# Mutating a minibinder against a YbjN domain protein

The target is a YbjN domain-containing protein from Actinomycetota, and the sequence shown may be just one domain of it. The binder has 71 residues.

Target sequence: MAEPTPTSPTAALEQSLRDAELDWENPSDGTYVVTLPGTRKLSTTCSLVVGRHSLSVNAFVVRHPDENHAEVHRWLLERNTRLFGVSYAIDTLGDIYLVGRLPLSAVTPEEIDRLLGTVLENADGSFNTLLEMGFAAAIRKEYAWRTSRGESTRNLAAFAHLTGEGREDS

Starting binder: MSFKEFSHDFIKEFIDKGVSADEFIKEFKKRLKEYLKENGEDELDFLFYIQGFGEDSPRFDFHIELFEKNR

Predicted starting complex, target first:
Amino acid sequence: MAEPTPTSPTAALEQSLRDAELDWENPSDGTYVVTLPGTRKLSTTCSLVVGRHSLSVNAFVVRHPDENHAEVHRWLLERNTRLFGVSYAIDTLGDIYLVGRLPLSAVTPEEIDRLLGTVLENADGSFNTLLEMGFAAAIRKEYAWRTSRGESTRNLAAFAHLTGEGREDS
Amino acid sequence: MSFKEFSHDFIKEFIDKGVSADEFIKEFKKRLKEYLKENGEDELDFLFYIQGFGEDSPRFDFHIELFEKNR
């Protein structure tokens, strides 16, 4: 079937975003910011920048972990071996992102849709694992604080084994 | 100082405090205005994306990204 092919990288990008019914904005020429809805992380902000030779993808995953840095970094590196089009990376302050680049010749609505799906799966899907490894003490402190104030701990339910609801038995 | 450094410093300062979500965000917005003014910027020239904080997200997971408009 001969369907119209977008005539530019930005046209392909916008077609994918419209077809997926995503929330997105175009704050400056060539820059797109997409909000990917999740269930664990709630939302992932993903920037897509059309450069001279490539499309750059950048999505925030989680801030600089408080602890277990070597374990977190090993986990990220091992997981990278199974990713397509993006990789986990850290910035100079230690925040964790998913980053990637596509040559402009590879930018099609189908490739953009697949790329965004990979970003969402690996930002939202890995979120609780990264929090458990890198923020165990912070999770316990937040739980204790919310409990002491009579506030809901619903957002910490996935971490019951850290907050004292789990069992110590072998 | 860069925005990332400013944001990191604020989060580290406030992570251990038992302030409400509303108070946390109110204070961040106040300091953000001051930060931008000191750097010759106007908050209306940016899009802000706030991740994490509220009833459904823990305080330590707070993050804000800025994207310049009209560049």
């Amino acid at each position: 079937m001969a369907e119209p092919t977008p005539t530019s990288p930005t046209a392909a990008l916008e077609q994918s975003l419209r077809d997926a019914e995503l929330d997105w904005e175009n704050p400056s020429d060539g820059t797109y910011v997409v909000t990917l809805p999740g269930t664990r992380k709630l939302s992932t902000t993903c920037s897509l920048v059309v450069g001279r030779h490539s499309l750059s993808v950048n999505a925030f995953v989680v801030r600089h972990p408080d602890e277990n840095h070597a374990e977190v970094h090993r986990w990220l590196l091992e997981r990278n071996t199974r990713l397509f089009g993006v990789s986990y990376a850290i910035d100079t302050l230690g925040d964790i992102y998913l980053v990637g680049r596509l040559p402009l010749s590879a930018v099609t609505p189908e490739e953009i849709d697949r790329l965004l799906g990979t970003v969402l799966e690996n930002a939202d899907g890995s979120f609780n694992t990264l929090l458990e490894m890198g923020f165990a003490a912070a999770i316990r402190k937040e739980y204790a604080w919310r409990t002491s104030r009579g506030e809901s701990t619903r957002n910490l339910a996935a971490f019951a084994h850290l907050t004292g609801e789990g069992r110590e038995d072998s | 100082m860069s925005f990332k450094e400013f944001s990191h410093d604020f989060i580290k300062e406030f992570i251990d405090k038992g302030v409400s979500a509303d108070e946390f965000i109110k204070e961040f917005k106040k300091r953000l205005k001051e930060y931008l003014k000191e750097n010759g910027e106007d908050e209306l020239d940016f899009l802000f994306y706030i991740q994490g904080f509220g009833e459904d997200s823990p305080r330590f997971d707070f993050h804000i990204e800025l994207f310049e408009k009209n560049r």

The site spans a strand surface (V33, T45, F60), a helical region (L131, F135, A138, I139, W145, R149) and loops carrying P27, K41 and R63. The binder faces it with its first helix, two strands and several loops.

All structures and effects on binding here are computed by a prediction model, not measured. Each candidate is compared with the baseline, the best design up to that point, and its mutations are carried forward only where stated. Mutations always refer to binder residues.

## E55S, F67Y, R71H

Think of E55S, F67Y and R71H as a large predicted downgrade to binding. The model cannot place this candidate reliably. In the baseline, F67 on the second strand rests on target V33, T45 and S47, while loop residue E55 only grazes the target and terminal R71 has no stable partner. Tyrosine keeps the aromatic ring, so these contacts do not explain the drop.

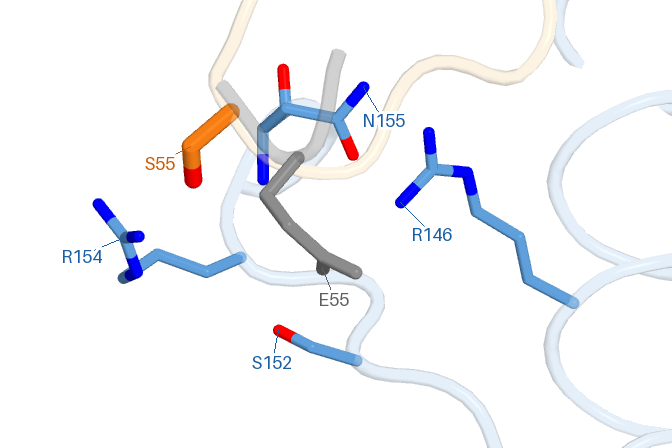
E55S overlaid on the baseline pose near target R146, S152 and N155, with the old side chain gray, the new one orange and target residues blue. Dashes in these pictures mark polar contacts in a single prediction; the description keeps to bonds found in a majority of the models.

## I11L, E65Y, F67I

Versus the baseline, the candidate with I11L, E65Y and F67I is predicted to bind far worse. No dependable pose emerges. Helix residue I11 has no steady contact to lose, and strand residue E65 only brushes the target. A branched isoleucine may cover target V33 and T45 less well than the flat ring of F67, though that mutation is not tested alone.

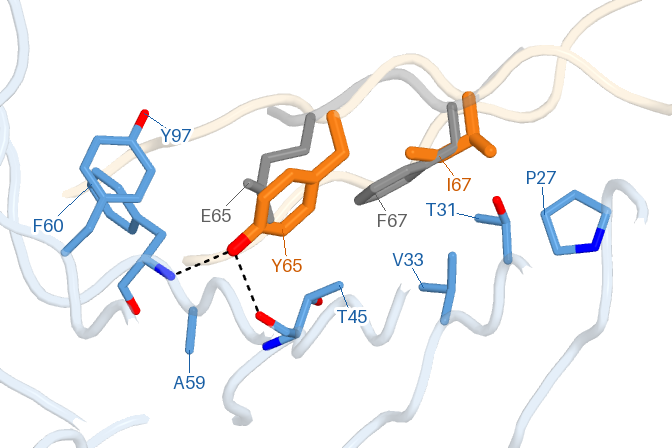
E65Y and F67I with target V33, T45, F60 and Y97.

## L47N, D56I, N70T

As a result of L47N, D56I and N70T, predicted affinity falls sharply. The binder's position becomes uncertain. L47 on the first strand normally lies against target E25 and P27, loop residue D56 forms a salt bridge with target R154, and N70 shares a backbone hydrogen bond with target P27. Asparagine offers less nonpolar surface than leucine and isoleucine cannot form a salt bridge, so either could contribute.

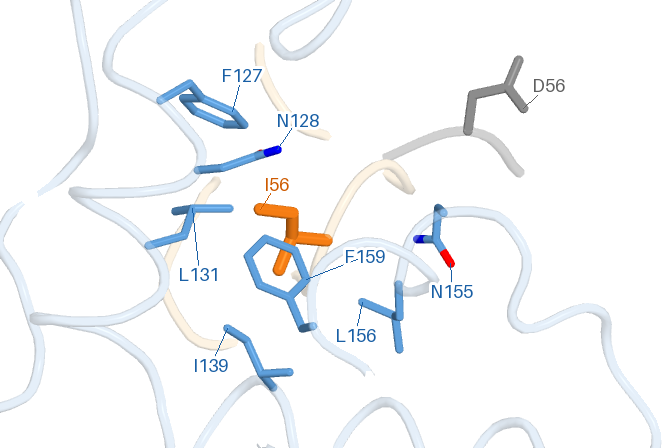
D56I overlaid on the baseline pose near target L131, I139, N155 and L156.

## I11E, V19W, F60W

Think of I11E, V19W and F60W as a downgrade to modelled binding. Binder loop residue F60 occupies a largely hydrophobic pocket of target L131, F135, A138, I139 and E142, and tryptophan keeps these contacts. Neither E11 nor W19 engages the target steadily.

Binder K4 and Q51 gain contacts, but the salt bridge from binder D16 to target K141 disappears, along with backbone hydrogen bonds to target R149 and E142. The added bulk may shift the binder against the target's helix.

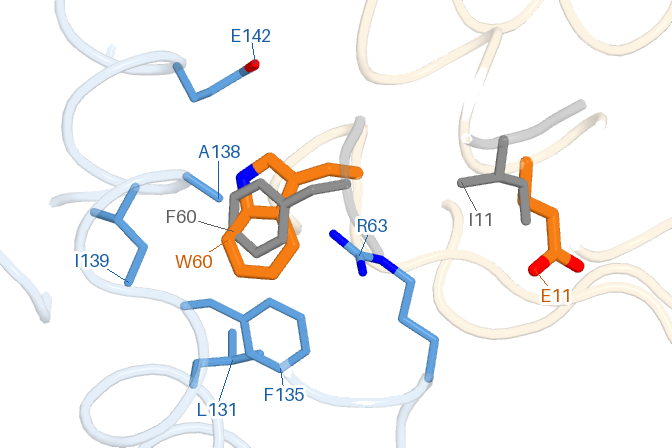
F60W and I11E with target R63, L131, F135 and I139.

## K4Y, S57L, R71D

Versus the baseline, the candidate with K4Y, S57L and R71D is expected to bind much worse. Its placement is unresolved. Tyrosine removes the charge that pairs helix residue K4 with target D91, one plausible cost. Loop residues S57 and R71 have little or no contact to give up.

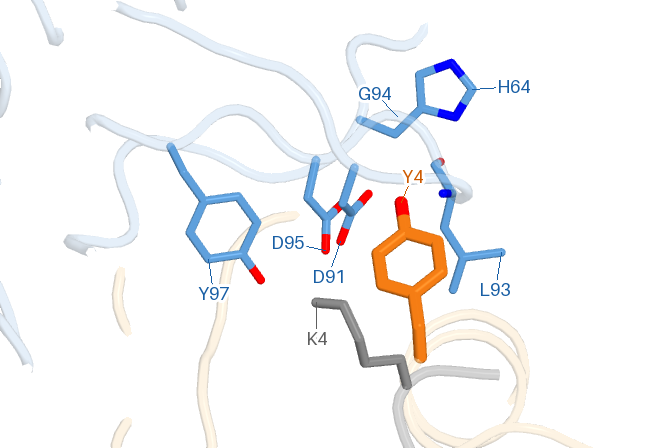
K4Y overlaid on the baseline pose near target D91, L93 and Y97.

## Q51W, F60L, H63Y

As a result of Q51W, F60L and H63Y, computed affinity decreases steeply. The model finds no convincing arrangement. Binder strand residues Q51 and H63 both lean on target F60, and Q51 also hydrogen-bonds to target K41. Larger rings could crowd this surface, while branched leucine may fit the hydrophobic pocket differently.

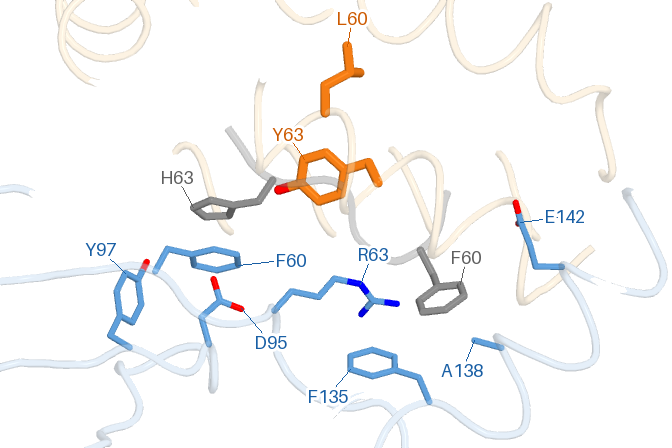
F60L and H63Y overlaid on the baseline pose near target F60, Y97 and F135.

## E55R, D56E, F60Y

Think of E55R, D56E and F60Y as a major downgrade to predicted binding. Locally, the contacts look favorable. R55 gains a salt bridge with target E151, E56 keeps the one with target R154, and Y60 stays in the pocket, adding hydrogen bonds to target E142 and the A138 backbone.

Elsewhere, binder D16, G18 and L47 lose their links to target K141, R149 and E25, respectively. The new polar contacts may come at the expense of the wider fit.

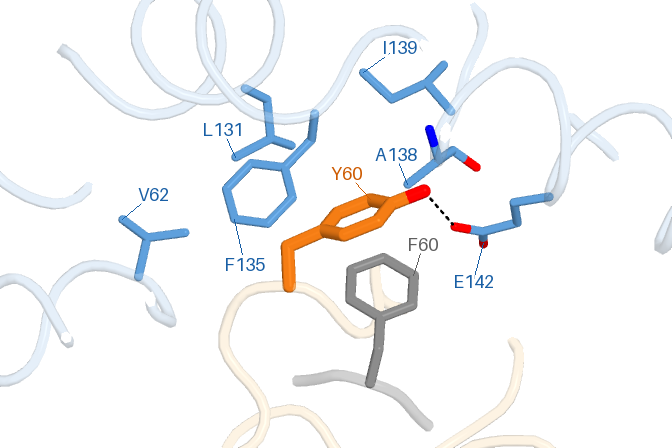
F60Y with target L131, F135, A138 and E142, the old binder overlaid on the new pose.

## Y49T, S57Q, R71Q

Versus the baseline, the candidate with Y49T, S57Q and R71Q is predicted to bind about equally well. The baseline stays. On the first strand, the smaller T49 keeps target T45 but loses V33, which binder L47 picks up. The longer Q57 reaches the backbone of target R40 and L42, and Q71 remains unengaged. Binder G18 loses its hydrogen bond to target R149, so gains and losses may cancel.

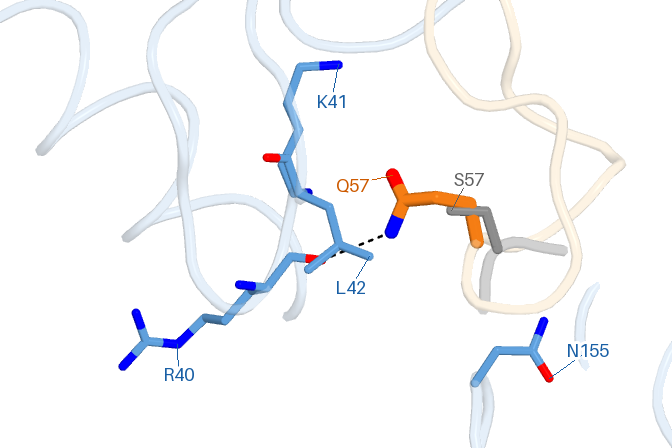
S57Q with target R40, K41, L42 and N155.

## D56K, P58V, F60H

As a result of D56K, P58V and F60H, expected affinity drops substantially. No trustworthy pose is found. Lysine puts a positive charge where D56 pairs with target R154, and histidine brings polarity to the hydrophobic pocket. P58 makes only glancing contact, but replacing it may loosen the loop.

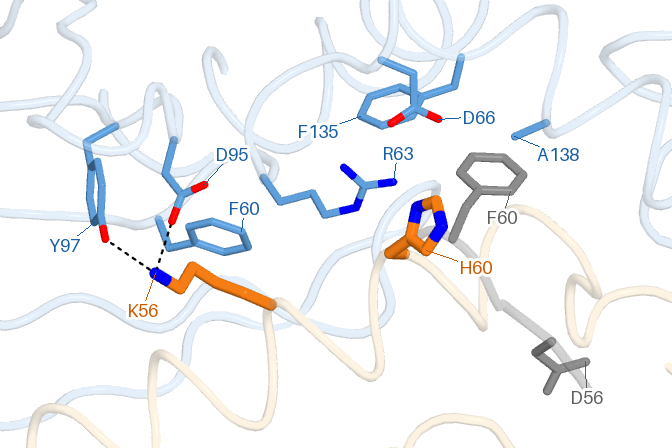
F60H and D56K with target R63, F135 and A138.

## G18H, Q51E, G54K

Think of G18H, Q51E and G54K as an upgrade to predicted binding. This candidate becomes the baseline. E51 turns a hydrogen bond with target K41 into a salt bridge. It also trades contact with target F60 for packing on T44 and hydrogen bonds to the T45 side chain and backbone.

In the loops, H18 and K54 only skim the target, losing the glycines' backbone hydrogen bonds to target R149 and R146. An acid facing a lysine is the likeliest source of the gain, although the three mutations are not separated.

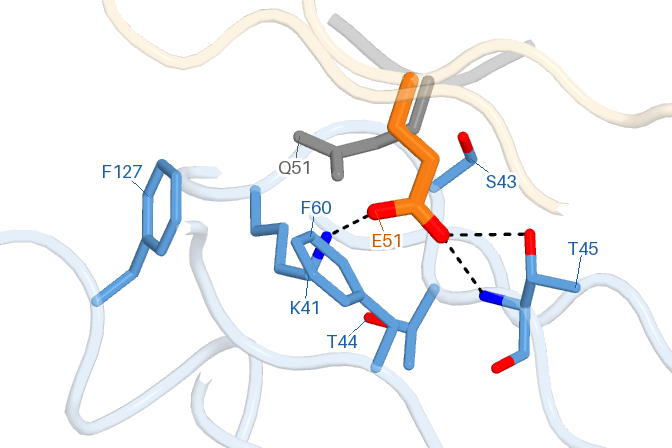
Q51E with target K41, T44, T45 and F60.

## H18D, Y49K, F60M

Versus the baseline, the candidate with H18D, Y49K and F60M is predicted to bind better. All three mutations carry forward. D18 replaces a glancing histidine contact with a salt bridge to target R149 and packing on W145. K49 loses the tyrosine's hydrogen bond to target E25 and gains one to T35, while its long chain still covers V33 and T45.

M60 keeps target L131, F135, A138 and I139 but releases E142 and the backbone bond to R63. Binder P58 now reaches target L131, and V19 hydrogen-bonds to target R149. Charge pairing and a flexible pocket residue may both help.

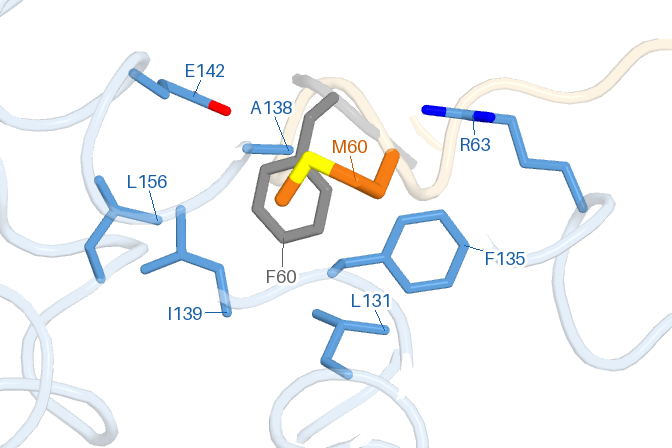
F60M with target L131, F135, A138 and I139.

## D16G, D56E, N70D

As a result of D16G, D56E and N70D, modelled affinity decreases greatly. The binder has no clear pose. Glycine removes the acid that pairs loop residue D16 with target K141, a possible cause. D56 now only grazes target R154, and N70 holds target P27 through its backbone while resting on S28, so their part is harder to read.

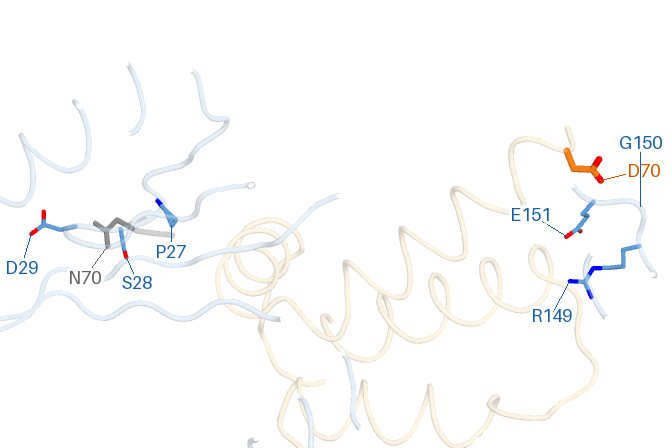
N70D overlaid on the baseline pose near target P27, S28 and D29.

## D18G, M60F, H63R

Think of D18G, M60F and H63R as a steep downgrade to computed binding. Binder F60 regains its earlier contacts, and binder R63 adds a salt bridge with target D95 and a hydrogen bond to Y97. However, G18 cannot pair with target R149, and the contacts from binder V19 to R149 and P58 to L131 vanish. This suggests that D18, M60 or both matter, though H63R could also be costly.

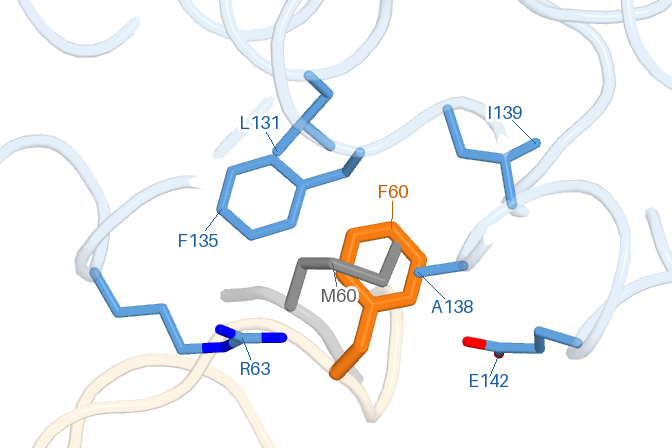
M60F with target R63, L131, F135 and E142.

## I11N, L47N, E68W

Versus the baseline, the candidate with I11N, L47N and E68W is expected to bind far worse. The model cannot settle on a placement. In this baseline, I11 lies against target R63 and L47 against E25, P27 and V33. Asparagines would make both patches smaller and more polar. Strand residue E68 has only marginal contact, leaving the tryptophan's effect unclear.

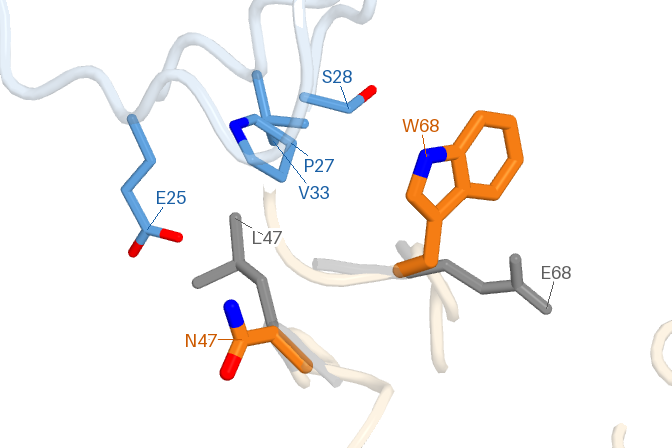
L47N and E68W with target E25, P27, S28 and V33.

## I15S, D56E, R59P

As a result of I15S, D56E and R59P, predicted affinity falls a long way. The pose is again uncertain. Serine shortens a helix side chain that rests on target R63, and glutamate lengthens the lightly engaged D56. Loop residue R59 lies on target W145 and makes a backbone hydrogen bond to E142. Proline would remove the like-charge pairing with target R149, but it lacks an amide hydrogen and may distort the loop.

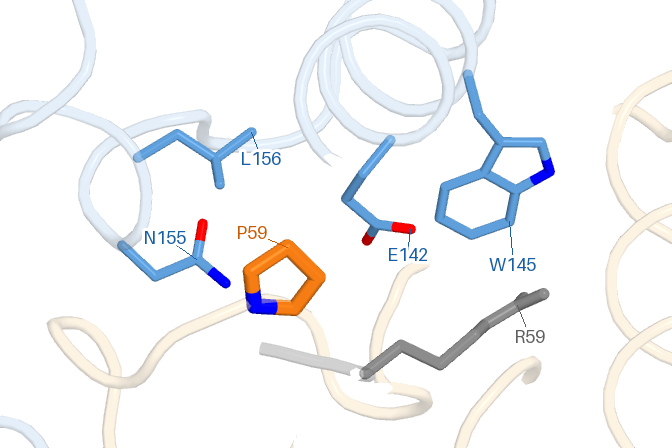
R59P with target E142, W145, N155 and L156.

## D18L, R59D, M60R

Think of D18L, R59D and M60R as a severe downgrade to expected binding. No reliable complex is modelled. Leucine cannot keep the salt bridge to target R149, aspartate offers less surface to target W145, and arginine brings a charge to the hydrophobic pocket. Any of these could outweigh removing a positive charge beside target R149.

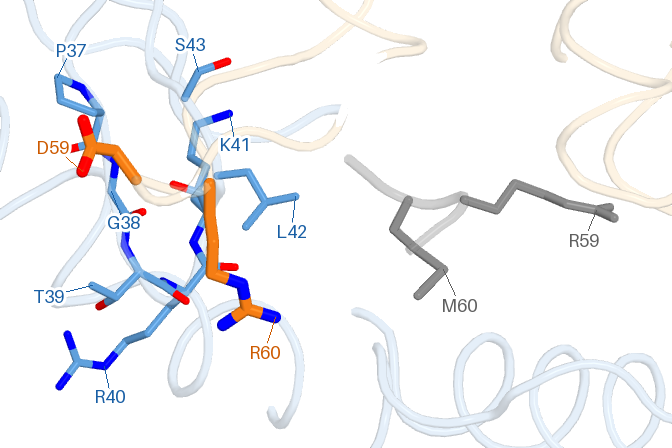
M60R and R59D overlaid on the baseline pose near target R40, K41 and L42.

## F67Y, K69R, N70S

As a result of F67Y, K69R and N70S, predicted affinity roughly holds. The baseline is unchanged. Y67 covers target V33, T45 and S47 as phenylalanine does, and R69 stays peripheral. S70 keeps the contact with target S28 and the backbone bond to P27, which needs no particular side-chain group. Tyrosine is thus tolerated here, and may not be what hurts the earlier F67Y candidate.

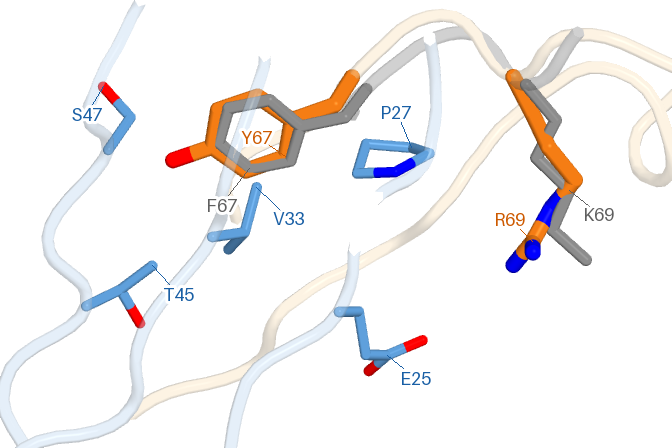
F67Y and K69R with target P27, V33, T45 and S47.

## What this target wants

The best design comes from the H18D, Y49K and F60M candidate and differs from the start by G18D, Y49K, Q51E, G54K and F60M. It is predicted to bind far better than the start, with a confidently modelled interface.

Final binder: MSFKEFSHDFIKEFIDKDVSADEFIKEFKKRLKEYLKENGEDELDFLFKIEGFKEDSPRMDFHIELFEKNR

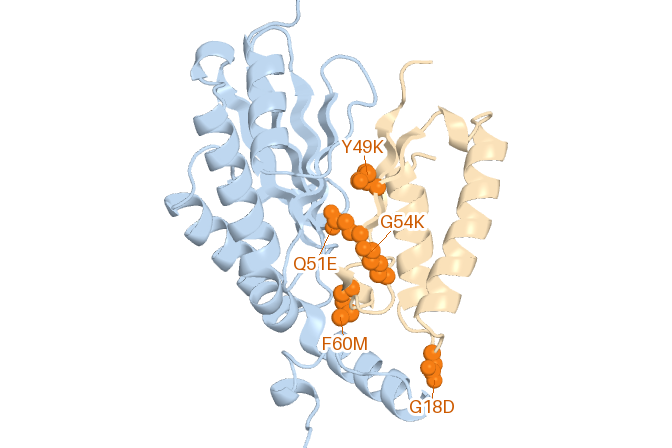
The final complex, with the target pale blue, the binder pale orange and side chains that differ from the start as orange spheres.

Because mutations are always tested together, these preferences are inferences. The predictions favor acids at binder positions 16, 18 and 51, facing target K141, R149 and K41, and a lysine at 4 facing target D91. At binder position 60 they favor methionine in the pocket of target L131, F135, A138 and I139, with phenylalanine workable in the earlier baselines.

Along the binder's strands, they favor leucine at 47, lysine at 49 and phenylalanine or tyrosine at 67 to cover target P27, V33 and T45 between them. They also favor keeping binder I11 and I15 against target R63, and binder R59 against target W145.

The predictions argue against polar, charged or bulkier residues at binder position 60, asparagine at 47, and stripping the acids from 16 or 18. Binder D56 is also best left alone, since every candidate that changes it fares far worse, even with glutamate. Extra salt bridges are no guarantee of better predicted binding when existing contacts slip elsewhere.